# A two-helix minibinder against a YCII-related domain

The starting design was a 65-residue minibinder whose two helices, joined by a short loop, lay against a largely helical face of a YCII-related domain-containing protein from Cyanobacteriota.

Target sequence: MGQHLFVKLEYGIVPKSVFDQYVPAHVAYVRNLQSEGRRVESGYWFERGGGMMIFEAASRAEAQIIVENDPLVLNGCVRYELKEWCLVNPKSEQPDMHGTRYAASQEQSS

Starting design: SKMTEEEQRKMLVEMAKNFLKRLKKLKKKLLEALKTGINPEFIERQLKLVEKNIAETIEYLKENE

The two are predicted to dock like this:
């Protein structure tokens, strides 16, 4: 189906002791999304202070719902930016200019 | 901990109030989205999470506010 990639860039805005209280709920939320067959990856920066969630959604409207129902967002633990990530070199062919190079990855990996 | 227990409780109560506001706003958005008929199973799963969180937050506030 026509799934798109979205990125939620996060910046923590509460003390660590408060933030950590909601991390288990966030992990459970991510696992719930994954149980639907949805590709979701969530992580934090090694330097701390924030993180990123990358996930599939059918539209920006769906992506917005997904990020708004994240326990970290609902509990005010992060400020975030939501962006659609458009791959410069997608694996599937696009009917367009030459900027999309091709799913024939076997030749590319050699 | 750097915060007293009472200071932490007051912060958590304030966060719960804001959480409830955001949950109610999201619930309204999801109910409107159901009217479109688009991807209702996804919307209903999101609504179930919201309704559960609303009920638990109201109970938390009754006990701690």
């Amino acid at each position: 189906m026509g799934q798109h990639l979205f990125v939620k860039l996060e910046y923590g805005i509460v003390p660590k002791s408060v933030f950590d209280q909601y991390v288990p709920a966030h992990v459970a939320y991510v696992r719930n999304l994954q149980s639907e067959g949805r590709r979701v990856e969530s992580g934090y920066w090694f330097e701390r202070g924030g993180g990123m969630m990358i996930f599939e959604a059918a539209s920006r409207a769906e992506a917005q719902i997904i990020v708004e129902n994240d326990p970290l967002v609902l509990n005010g633990c992060v400020r975030y930016e939501l962006k659609e990530w458009c791959l410069v070199n997608p694996k599937s062919e696009q009917p367009d200019m030459h900027g999309t190079r091709y799913a024939a990855s076997q030749e590319q990996s050699s | 901990s750097k915060m007293t227990e009472e200071e932490q409780r007051k912060m958590l109560v304030e966060m719960a109030k804001n959480f409830l506001k955001r949950l109610k706003k999201l619930k309204k958005k999801l109910l409107e989205a159901l009217k479109t008929g688009i991807n209702p199973e996804f919307i209903e799963r999101q609504l179930k999470l919201v309704e559960k969180n609303i009920a638990e937050t109201i109970e938390y506030l009754k006990e701690n506010e």

Along the binder's first helix, L12 and M15 met target V18, Q21 and Y22, while F19, R22 and L23 gathered around target L74. Further on, L26, K29 and L30 followed the target helix bearing I65, E68 and N69. N39 in the loop reached target E62, and the second helix contributed F42, R45, Q46 and L49.

All structures and changes in binding described here were predicted, and none was measured. Each variant carried mutations in the binder and was compared with the working design, the best one up to that point.

## Contacts from both helices

The first variant combined L26→H with K29→Y, and computed binding went down sharply. L26 had rested against target E68 and N69, and K29 had formed a salt bridge with the same glutamate. The variant had no reliable placement on the target, so its new contacts could not be read. Losing either the aliphatic packing or the charge pair could have been responsible.

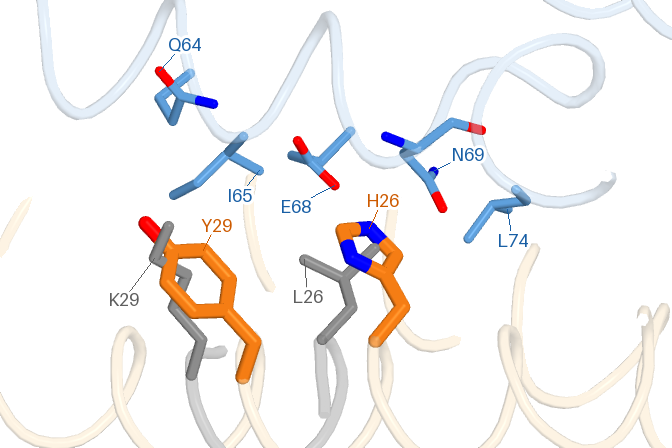
The L26→H and K29→Y mutations, with old side chains in gray, new ones in orange, and target Q64, I65, E68, N69 and L74 in blue. These views use one predicted model apiece and draw its polar contacts as dashes; the text counts only contacts that most of the models share.

F42→Y, in the second helix, was strongly disfavored by the calculation. The phenyl ring had sat among target I65, I66, R38 and E62, whereas the tyrosine variant gave no dependable complex. Tyrosine adds only a hydroxyl, which suggested that this site lacked either the room or a hydrogen-bond partner for it.

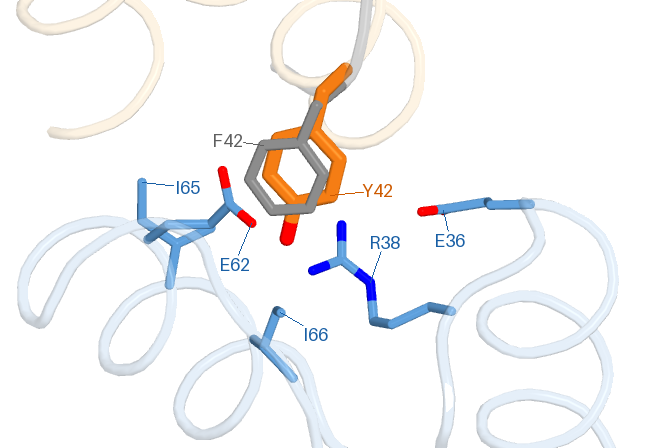
F42→Y laid onto the earlier design's pose, with target E36, R38, E62, I65 and I66.

With R22→Q and L30→F together, predicted binding was greatly reduced. R22 had lain against target L74 and hydrogen-bonded to its backbone, and L30 had touched target I65. Glutamine may have been too short to keep that bond, or phenylalanine too bulky for its site, but the variant's placement was too uncertain to tell.

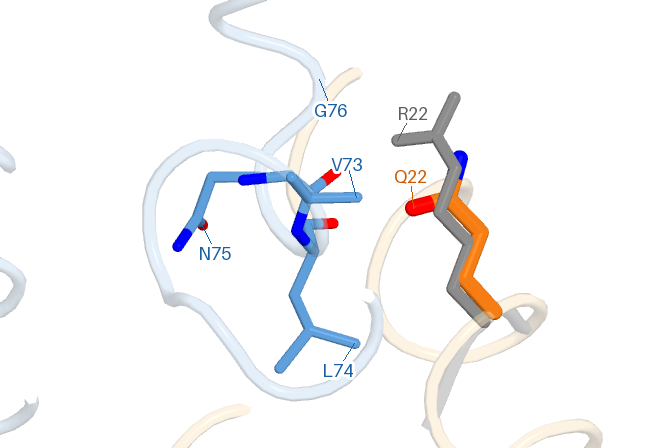
R22→Q superimposed on the earlier design's pose, beside target V73, L74, N75 and G76.

R22→P alone was predicted to bind far worse, and no convincing bound arrangement emerged. Proline cannot donate the hydrogen bond that arginine had made to the backbone of target L74. It also tends to break helices, so the cost may have included distortion of the binder itself.

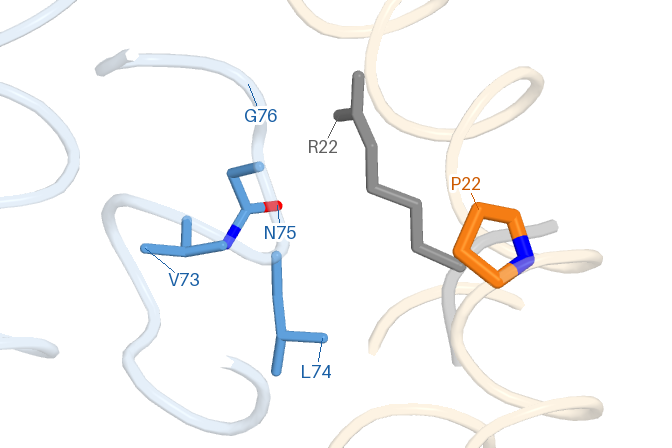
R22→P beside target V73, L74, N75 and G76.

## The first helix beside target Q21 and L74

Pairing L12→H with L23→Q lowered computed binding steeply. The two leucines had leaned on target Q21 and L74, respectively, and their replacements could not be located with confidence. Exchanging a leucine-to-leucine contact for a polar amide was a plausible cost, though the histidine's share remained unknown.

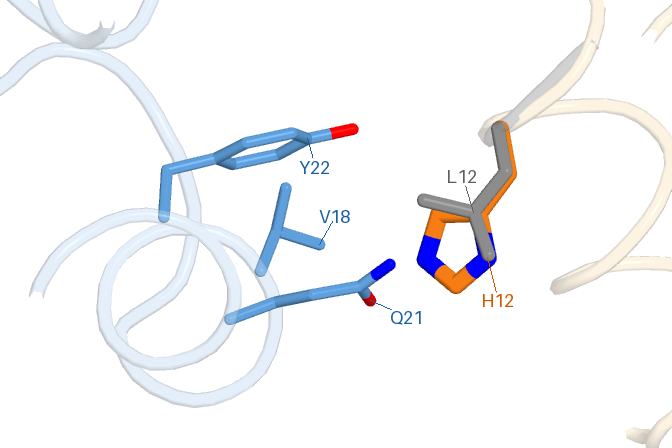
L12→H laid onto the earlier design's pose, near target V18, Q21 and Y22.

The variant carrying F19→L and K29→F was predicted to bind worse. F19 had covered target L74 and N75, and K29 had paired with target E68. No trustworthy geometry was obtained. Leucine offers less surface than a phenyl ring and phenylalanine cannot form a salt bridge, so either mutation could have contributed.

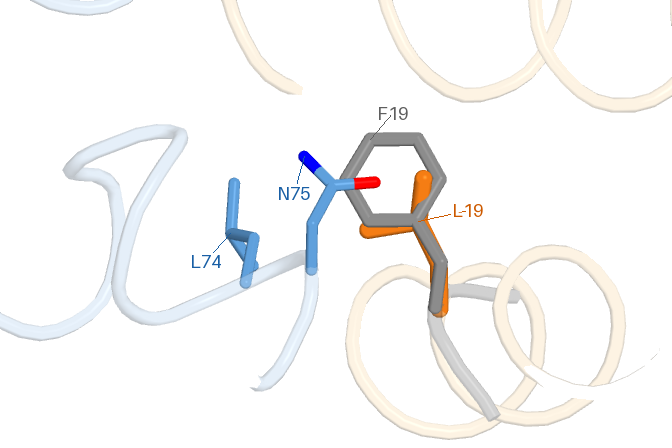
F19→L next to target L74 and N75.

L23→M together with N39→I was heavily disfavored by the calculation, and the binding mode was left unresolved. L23 had pressed against target L74, while N39 had hydrogen-bonded to target E62. Isoleucine has no side-chain donor for that carboxylate, and flexible methionine may have been a poorer fit than leucine.

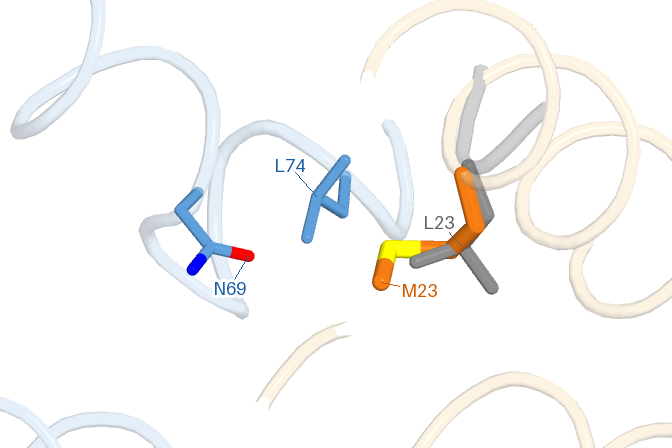
L23→M with target N69 and L74.

## The surface around target I65

When L26→F was combined with F42→D, predicted binding fell a long way. L26 had lain on target E68 and N69, and F42 had nestled by target I65 and I66. Although the variant could not be placed reliably, aspartate would presumably have put a negative charge beside those isoleucines and target E62. The effect of the larger residue at 26 could not be separated from this.

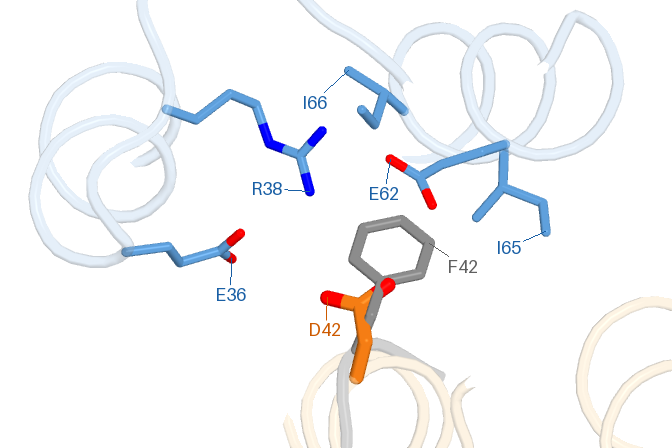
F42→D superimposed on the earlier design's pose, among target E36, R38, E62, I65 and I66.

With L12→Q and L30→I, predicted binding was greatly improved. Q12 made no persistent contact where leucine had touched target Q21, and I30 met target I65 as its predecessor had. Elsewhere, binder L26, K29 and N39 gained packing against target I65, Q64 and E62, respectively, while binder M15, F42 and R45 lost packing against target V18, I65 and E36. This suggested a small reseating of the binder, but it neither explained the size of the gain nor singled out one mutation. The variant became the working design.

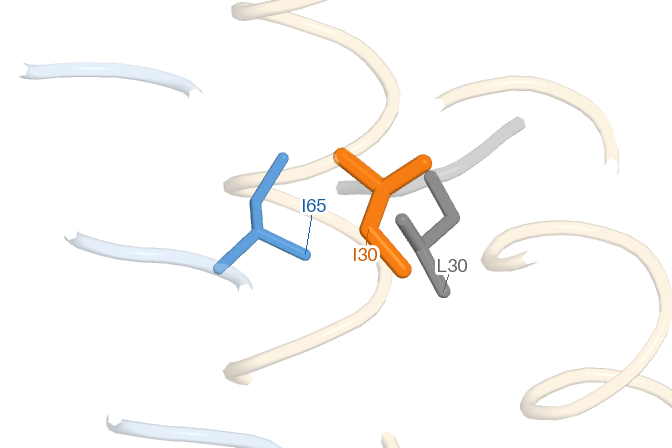
L30→I against target I65.

Adding L26→R and A33→W sent computed binding sharply down. L26 had spanned target I65, E68 and N69, whereas A33 had only grazed target A61 and I65. The two large replacements may have crowded the target helix, although there was no credible complex in which to check this.

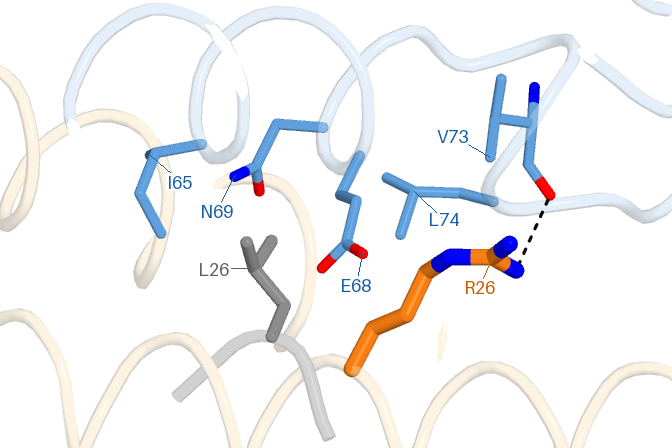
L26→R with target I65, E68, N69, V73 and L74.

## Polar partners along the first helix

R22→D with K29→N was predicted to bind much worse. R22 had donated a hydrogen bond to the backbone of target L74, and K29 had touched target Q64 while pairing with target E68. The new side chains could not be positioned with any certainty. Aspartate cannot serve as that donor and asparagine carries no charge, so both polar links were probably forfeited.

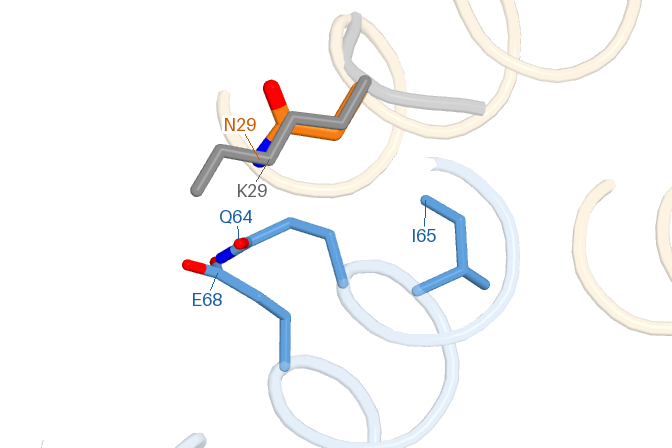
K29→N near target Q64, I65 and E68.

F19→S was predicted to bind better. Where the ring had simply rested on target L74 and N75, serine hydrogen-bonded to the L74 backbone and to N75. Nearer the binder's N-terminus, M11 and M15 picked up contacts with target V18, and Q12 formed a hydrogen bond to target Q21. Some packing was given up, between K29 and target Q64 and between both N39 and I43 and target E62. A polar side chain apparently suited the backbone and amide groups facing position 19, and serine was carried forward in the working design.

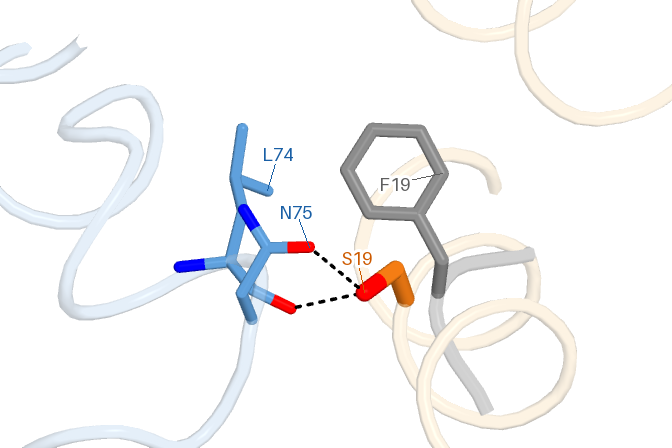
F19→S next to target L74 and N75.

The combination of Q12→Y and L26→M was strongly disfavored by the calculation. Y12 kept a hydrogen bond to target Q21 and added packing against it and target V18. M26 still met target E68 and N69 but no longer I65, and packing also lapsed between K29 and target E68 and between F42 and target L33. Losses at the center may have outweighed gains at the edge, though neither mutation was tested alone.

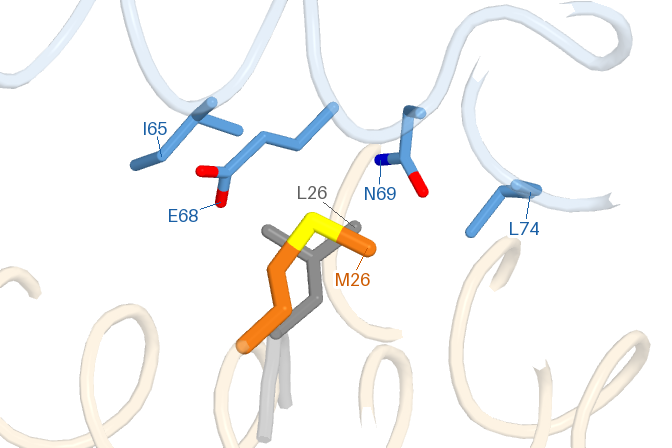
L26→M with target I65, E68, N69 and L74.

L26→I by itself reduced predicted binding. Isoleucine retained target I65 and E68 but lost N69, as did binder L49. Since the two side chains are isomers, shape was the likely cause: leucine branches farther from the backbone and seemed better able to span the site.

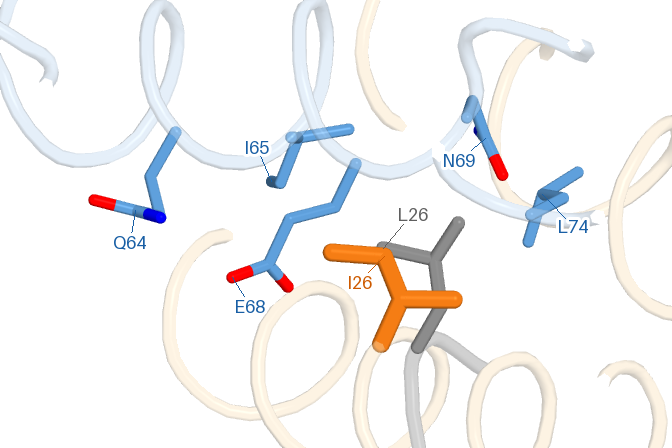
L26→I with target Q64, I65, E68, N69 and L74.

## The turn near target E62

A33→L left predicted binding essentially unchanged. Alanine had only brushed target I65, whereas leucine reached target A61, E62 and I65. The contacts did not explain why this extra packing brought no benefit, and the working design kept its alanine.

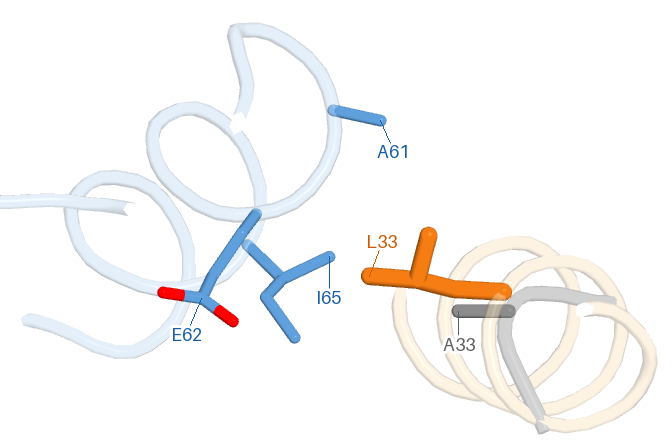
A33→L facing target A61, E62 and I65.

S19→K together with N39→D was favored by the calculation. K19 traded serine's hydrogen bonds for packing against target L74 and N75. D39 gave up the hydrogen bond to target E62 and formed a salt bridge with target R38, while lying against the like-charged E62. The new ion pair may have outweighed that repulsion, and lysine may have supplied packing while keeping a polar tip, but their shares could not be separated. Both mutations entered the working design.

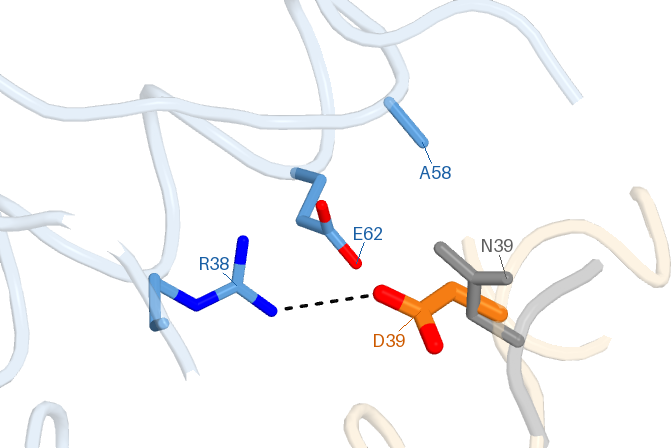
N39→D with target R38, A58 and E62.

## The interface as a whole

That variant ranked best in the series and was predicted to bind far better than the starting design, with a confidently modelled interface. It differed from the start by L12→Q, F19→K, L30→I and N39→D.

Final design: SKMTEEEQRKMQVEMAKNKLKRLKKLKKKILEALKTGIDPEFIERQLKLVEKNIAETIEYLKENE

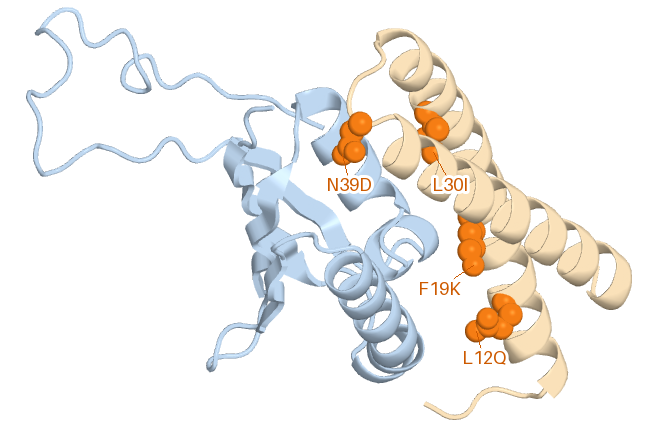
The final complex, with the target in pale blue, the binder in pale orange and the side chains that differ from the start as orange spheres.

The predictions favored a precisely shaped hydrophobic center, with binder L26 across target I65, E68 and N69, and binder F42 among target L33, R38, E62 and I66. Aliphatic residues at 23 and 30 covered target L74 and I65. Around them, R22 held the backbone of target L74 and K29 paired with target E68, although positions 23, 29 and 30 were only ever mutated alongside others. Binder M15, I43, R45, Q46 and L49 also made contacts but were never varied.

At the margins, the calculation favored polar side chains: serine at 19, then lysine there combined with aspartate at 39, and glutamine at 12 combined with isoleucine at 30. It gave no reward for leucine at 33. It argued against proline at 22, against combinations that removed the positive charge at 22 or 29, and against even close substitutes at the center, such as isoleucine at 26 or tyrosine at 42.